Researcher: The target is head decoration protein D of bacteriophage lambda, which stabilizes the phage capsid. The site is a patch of strands and neighbouring loops, and the binder is a helical minibinder of 72 residues.

Target sequence: MKNFISQGNTLTFTNDTGAPISSGSGALLGTIFGVAAGDIAENASGILNLVGTYELAKAPSEAWSLGTAVYWDNTAKHCTNVATDNTLIGAAIEAVGGGATDILGKVRLNGSFG

Starting binder: QNKYNIIYTIAQAIAKTLKKRGYRKPGKKGKNGKPPSEKEIRKLVDEFIEKYKPYVSPEDNEEIVKLVKKAL

Predicted complex (target, then binder):
């Protein structure tokens, strides 16, 4: 098959964001969201994981249930259940409380962009 | 790992908590009008570090404190 390129689970890109990207950080490139596979210096080539299940930073004081739609807030640099002005990235794979110190959540990336 | 997103979110959470307690940056007019002490900031930071180890550790304390002050 001559048109197959890859499984589409990763994206190689040049980091032109103006700052380094840490391994395991969420990153938004236009409408493409992924998790950095390693540390990526400014102007360096790196890899985003576009699918998979990750424990990511979550907006505090916001409860999730299993299956809650999860969005990336690119201003705050964390996940949220608020759709407005944010990018859908997947769904919560377990519940997490809405306490002021509940700032991690587990997300399965949907591999869609929107 | 995804430490920067976590550190940034911790700082945002602490700043929000301090604002709810009525603290403001030095020199800003606000309802309670005073900055939080260094000790108050570091207490909250230490609580987050203990809760979220090993994602964050005591070595991250100074960066989180710096980010809290910026977010106020």
């Amino acid at each position: 098959m001559k048109n197959f390129i890859s499984q589409g689970n990763t994206l190689t890109f040049t980091n032109d964001t103006g700052a380094p990207i840490s391994s395991g950080s969420g990153a938004l490139l236009g409408t493409i969201f992924g998790v950095a596979a390693g540390d990526i210096a400014e102007n360096a080539s790196g890899i985003l994981n576009l699918v998979g299940t990750y424990e990511l930073a979550k907006a505090p004081s916001e409860a999730w249930s299993l299956g809650t739609a999860v969005y990336w807030d690119n201003t705050a640099k964390h996940c949220t259940n608020v759709a407005t002005d944010n990018t859908l990235i997947g769904a919560a794979i377990e519940a997490v409380g809405g306490g002021a110190t509940d700032i991690l959540g587990k997300v399965r990336l949907n591999g869609s962009f929107g | 790992q995804n430490k920067y997103n976590i550190i940034y979110t911790i700082a945002q959470a602490i700043a929000k908590t301090l604002k709810k307690r009525g603290y403001r940056k030095p020199g800003k007019k606000g309802k309670n009008g005073k900055p939080p002490s260094e000790k108050e900031i570091r207490k909250l930071v230490d609580e987050f570090i203990e809760k979220y180890k090993p994602y964050v550790s005591p070595e991250d304390n100074e960066e989180i404190v710096k980010l809290v002050k910026k977010a106020l």

How do they meet?

Modeller: All structures and outcomes here are computed, not measured, and real binding may differ. The binder's first two helices lie against target I103 and L104, while its N-terminus sits beside target S23, G24 and S25.

Researcher: What does N2E+Q12K do?

Modeller: Binder N2 lies against target G24 and S25 and hydrogen bonds to the backbone of S23 and E55. Binder Q12, in helix 1, hydrogen bonds to target H78 and the A76 backbone. The candidate ranks far worse, with no reliable placement on the target. Charge may be unwelcome in place of one of these neutral amides, but either mutation could be responsible.

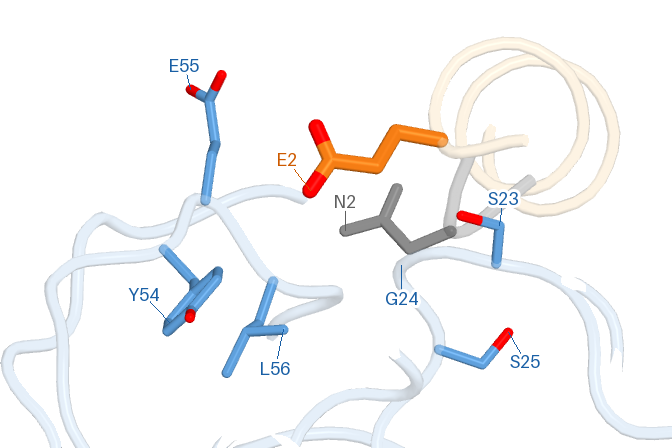
N2E near target S23, G24, S25 and E55, with the old side chain gray, the new one orange and target residues blue. The close-ups each come from a single predicted structure, whose polar contacts are dashed; the text goes by what most predictions agree on, which may be fewer bonds.

Researcher: And N5M+I6V, in helix 1?

Modeller: Binder N5 touches target S25 and hydrogen bonds to the G26 backbone, while binder I6 rests on target L104. Predicted affinity is about level, so the starting design stays. The binder shifts: M5 meets target G24 and L104, and V6 still reaches L104. Binder T9 and A13 gain target A57 and I103 respectively, but A13 leaves P60 and binder N2 loses its hydrogen bonds. New packing may offset the lost polar contacts.

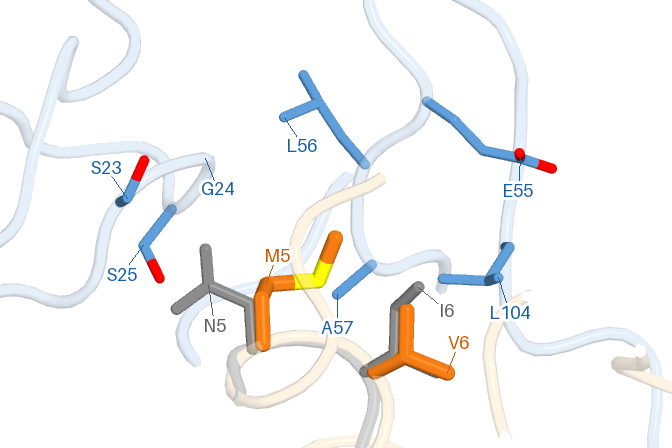
N5M+I6V near target G24, S25 and L104, with the old binder overlaid on the new pose.

Researcher: What about Q1G+N2K?

Modeller: Binder Q1 only grazes target S22 through S25, beside N2 and its backbone hydrogen bonds. Predicted affinity falls sharply, and no convincing complex emerges. With either charge now appearing in a poor candidate, position 2 may prefer a small neutral residue, though neither mutation occurs alone.

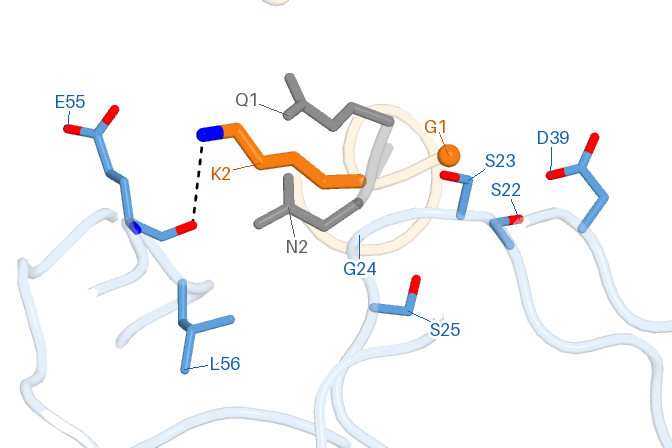
Q1G+N2K beside target S22 through S25 and E55.

Researcher: How does I6V+Y55R fare?

Modeller: Both binder residues contact target L104, and Y55, in the loop after helix 2, also leans on and hydrogen bonds to target E55. This ranks far worse, leaving the binding mode uncertain. Since I6V is tolerated alongside N5M, suspicion falls on Y55R. Arginine could in principle pair with glutamate, but may replace the ring's packing poorly.

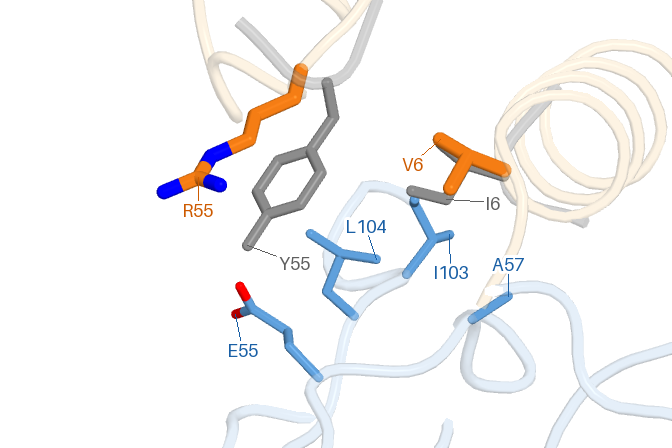
I6V+Y55R overlaid on the earlier pose, near target E55 and L104.

Researcher: Suppose the mutations are Q1G+N2K+Q12E+K51R.

Modeller: Besides the N-terminal contacts and Q12's hydrogen bonds, this alters binder K51 in helix 2, which touches and hydrogen bonds to target T101 and forms a salt bridge with D102. The ranking is much worse, without a dependable pose. Q1G+N2K already does that by itself, so this says little about the other two mutations.

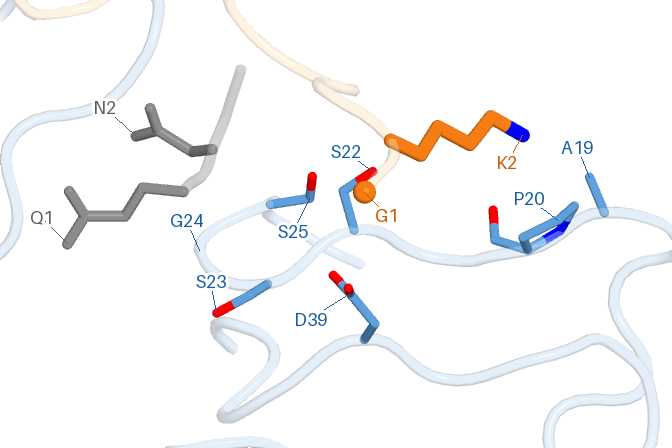
Q1G+N2K overlaid on the earlier pose, beside target S22 through S25.

Researcher: What happens with N5Q+I10L+K39E+P58E?

Modeller: Binder N5 contacts target S25 and G26, and binder I10 sits against target I103. Binder K39 and P58, in helices 2 and 3, make no lasting contact. Predicted affinity falls, and the new contacts are unresolved. A longer amide or differently branched hydrophobe might fit less well, but the distant mutations could also matter.

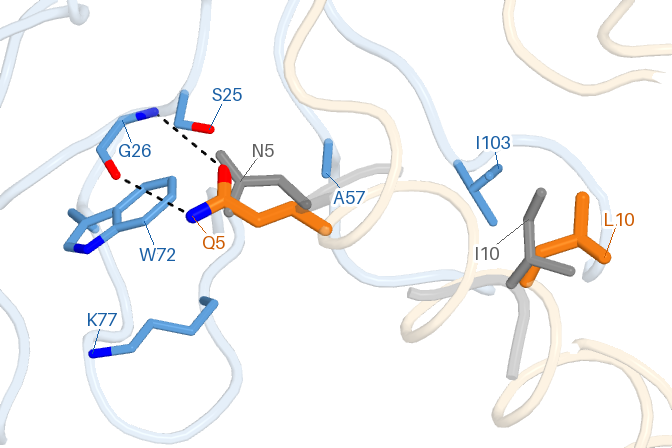
N5Q+I10L with target S25, G26 and I103.

Researcher: And Q12I+G30S+G33A+E59K?

Modeller: Of these binder residues, only Q12 engages the target, at A76 and H78. G30 and G33 are in a loop, and E59 is in helix 3. The ranking hardly moves, and the mutations are not kept. Binder I12 rests against target A76, while the others stay off the interface. Q12's hydrogen bonds therefore seem replaceable.

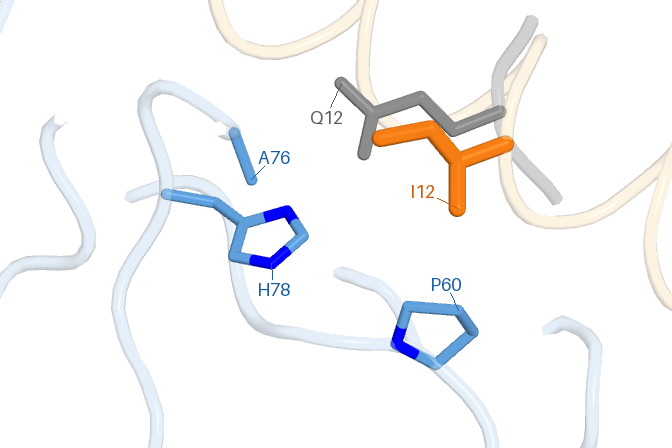
Q12I near target P60, A76 and H78.

Researcher: What comes of Q1P+Y8H+T9H+F48H?

Modeller: Binder Q1 makes only glancing contact, while Y8 lies against target A76 and K77. Binder T9 hydrogen bonds to target H78 and touches I103, and binder F48, in helix 2, covers target T101 and I103. Computed affinity falls steeply, with no clear docking. Histidine may be too bulky at position 9 or too polar at 48, but the effects cannot be separated.

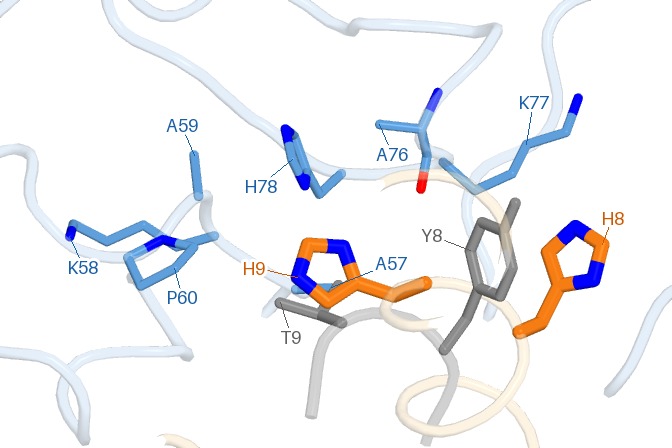
Y8H+T9H near target A57, P60, A76, K77 and H78.

Researcher: How about Q1G+N2K+N5G+K51R?

Modeller: Binder Q1, N2 and N5 line the target stretch from S22 to G26, and binder K51 holds target T101 and D102. This candidate ranks far worse and has no trustworthy pose. Glycine could loosen helix 1, although Q1G+N2K is probably explanation enough.

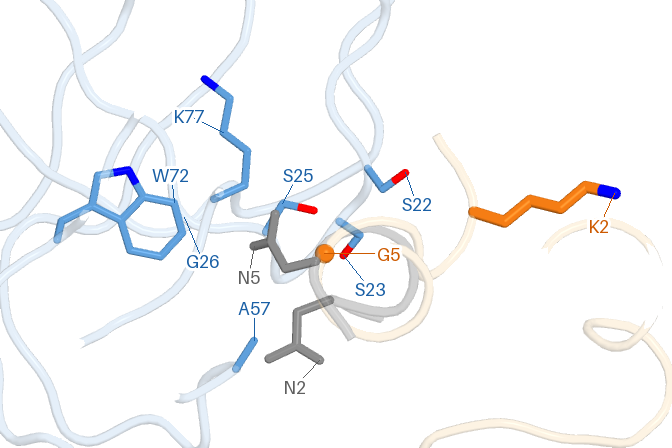
N2K+N5G overlaid on the earlier pose, near target S23, S25 and G26.

Researcher: What does Q1L+F48S give?

Modeller: Binder Q1 brushes the target around S23, whereas F48 sits against target T101 and I103. There is a large fall in predicted affinity, and the placement becomes unclear. Small, polar serine probably cannot cover I103 as a phenyl ring does, though Q1L may contribute.

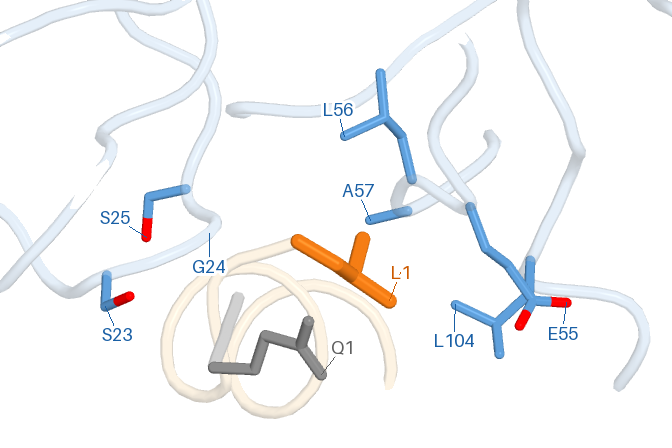
Q1L overlaid on the earlier pose, near target S23, E55 and L104.

Researcher: And Q1G+N2K+Q12E+F48Y?

Modeller: The original residues span the site, from target S23 through A76 and H78 to T101 and I103. It ranks much worse, with no settled arrangement. Because Q1G+N2K is present, this cannot show whether binder position 48 tolerates an added hydroxyl.

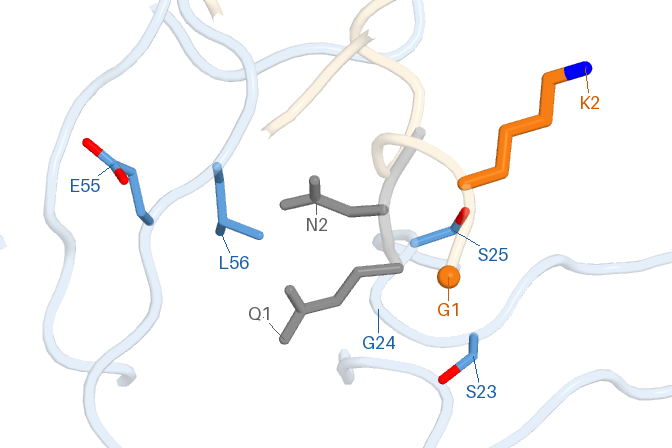
Q1G+N2K overlaid on the earlier pose, beside target S23, G24, S25 and E55.

Researcher: What about Q1R+I10M+F48Y+Y55Q?

Modeller: Binder Q1 is peripheral, I10 and F48 share target I103, and binder Y55 contacts target E55 and L104. Expected affinity falls a long way, and no new contacts can be trusted. Losing the ring at binder position 55 is a plausible cause, as with Y55R, but so is disturbed packing around I103.

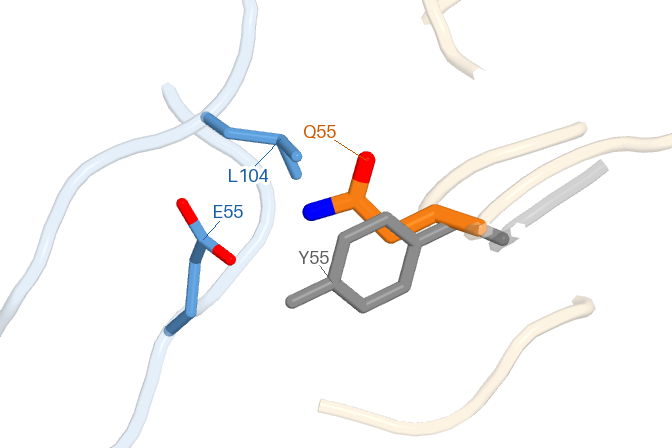
Y55Q overlaid on the earlier pose, with target E55 and L104.

Researcher: How does F48S+K51R compare?

Modeller: These neighbours on binder helix 2 together grip the target loop from T101 to I103. The pair ranks far worse, without a credible pose. Both candidates containing F48S fare badly, which suggests the ring matters. K51R appears only alongside other suspect mutations, so its own effect is unknown.

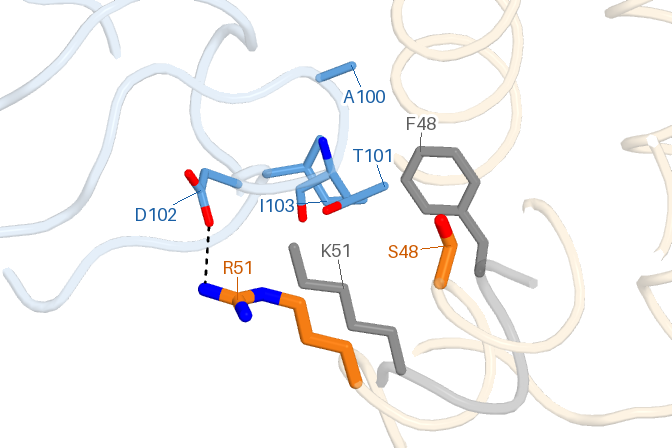
F48S+K51R beside target T101, D102 and I103.

Researcher: What happens with Q12R+K16Y?

Modeller: Binder Q12 hydrogen bonds to target A76 and H78, while K16, a turn further along helix 1, has no persistent contact. Predicted affinity rises greatly, making this the best design so far. Binder Y16 lies against target P60, A76 and H78, while R12 only skims A76 and K77. The pose shifts, bringing binder T9 onto target A57 and binder A13 onto target I103, while binder N2 loses its hydrogen bonds and its contact with G24. Aromatic rings pack well against proline and histidine, so Y16 is a plausible source of the gain, although neither mutation is isolated.

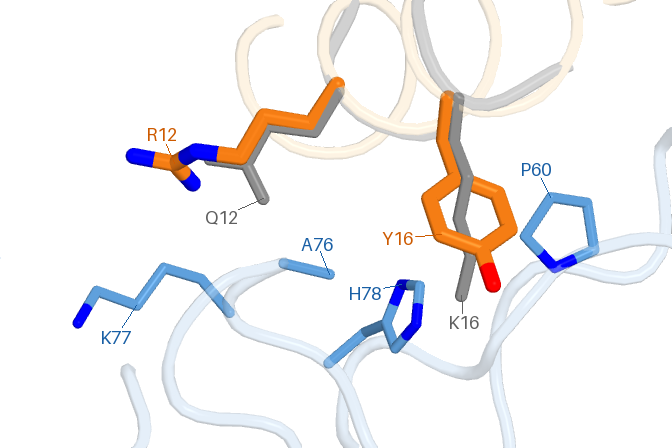
Q12R+K16Y near target P60, A76, K77 and H78, with the old binder overlaid on the new pose.

Researcher: On that background, what does Y8K+T17I do?

Modeller: In helix 1, binder Y8 now lacks a steady partner, and T17 scarcely reaches target P60. The candidate ranks about the same and is not carried forward. Binder K8 hydrogen bonds to target S22, and binder I17 rests on P60. The contacts do not explain why these additions bring no gain.

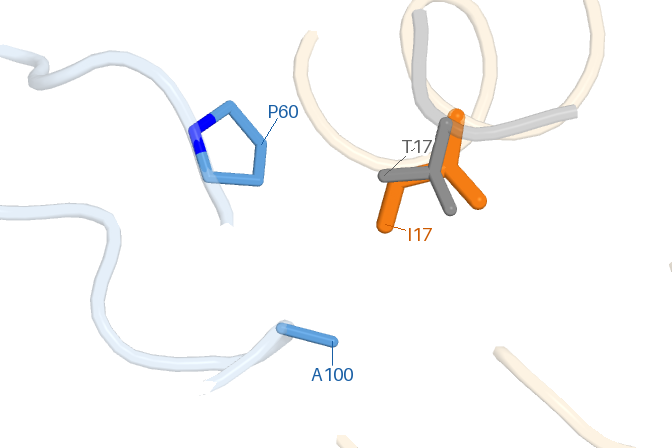
T17I with target P60 and A100.

Researcher: And Y4E+Y8K+K25R+P54G?

Modeller: Binder Y4 and Y8 in helix 1, and K25 and P54 in loops, all lack stable target contacts. This ranks better and becomes the best design so far. Of the new residues, only K8 engages, its amine a suitable hydrogen bond donor for target S22. Binder Q1 gains target L104, and binder K51 loses its hydrogen bonds to target T101. The same S22 bond brings no net gain with T17I, so it may not explain the rise, and the other mutations could act indirectly.

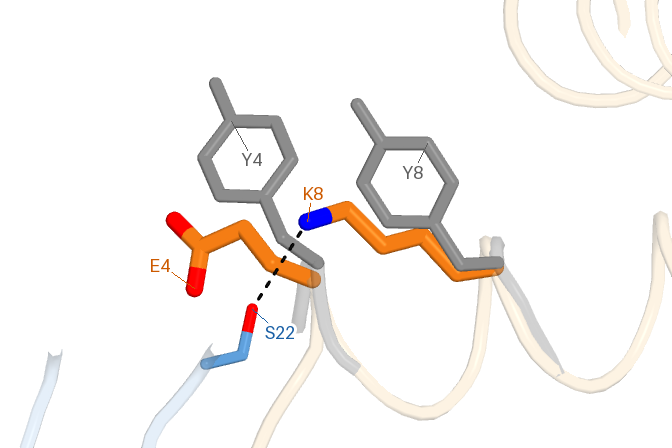
Y4E+Y8K with target S22.

Researcher: Which design is best overall?

Modeller: That one, which carries Y4E+Y8K+Q12R+K16Y+K25R+P54G. It ranks far better than the start, and its interface is predicted with confidence.

Final binder: QNKENIIKTIARAIAYTLKKRGYRRPGKKGKNGKPPSEKEIRKLVDEFIEKYKGYVSPEDNEEIVKLVKKAL

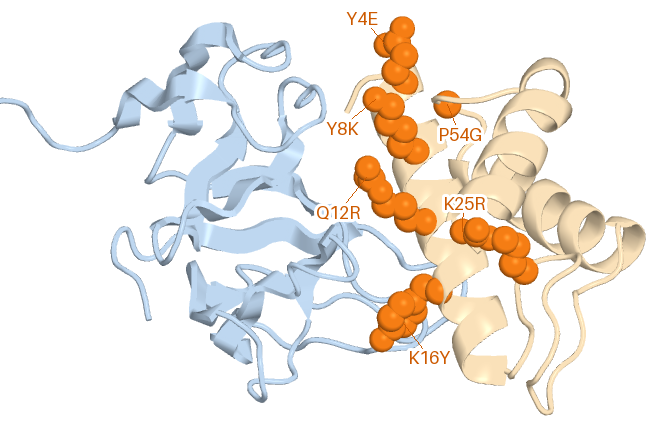
The whole final complex, with the target pale blue, the binder pale orange and side chains that differ from the start as orange spheres.

Researcher: So what does this target want from a binder?

Modeller: The predictions favor largely nonpolar cover for target I103, supplied by binder T9, I10, A13, F48 and Y52, with an aliphatic residue at position 6 against target L104. They also favor tyrosine at binder position 16 against target P60, A76 and H78, at least together with R12.

Polar contacts surround that core. Binder Y52 hydrogen bonds to the target backbone at T101 and I103, and binder K51 pairs with target D102. Binder Q1 and N5 reach the backbone of target E55 and S23 respectively, and binder K8 bonds to target S22.

The predictions argue against charge at binder position 2, serine at 48 and loss of the ring at 55. Those warnings come from combined mutations on the starting design, and neither N2 nor Y55 is a steady contact in the final complex. Overall, the predictions favor preserving the packing around target I103 and extending it toward P60 and H78.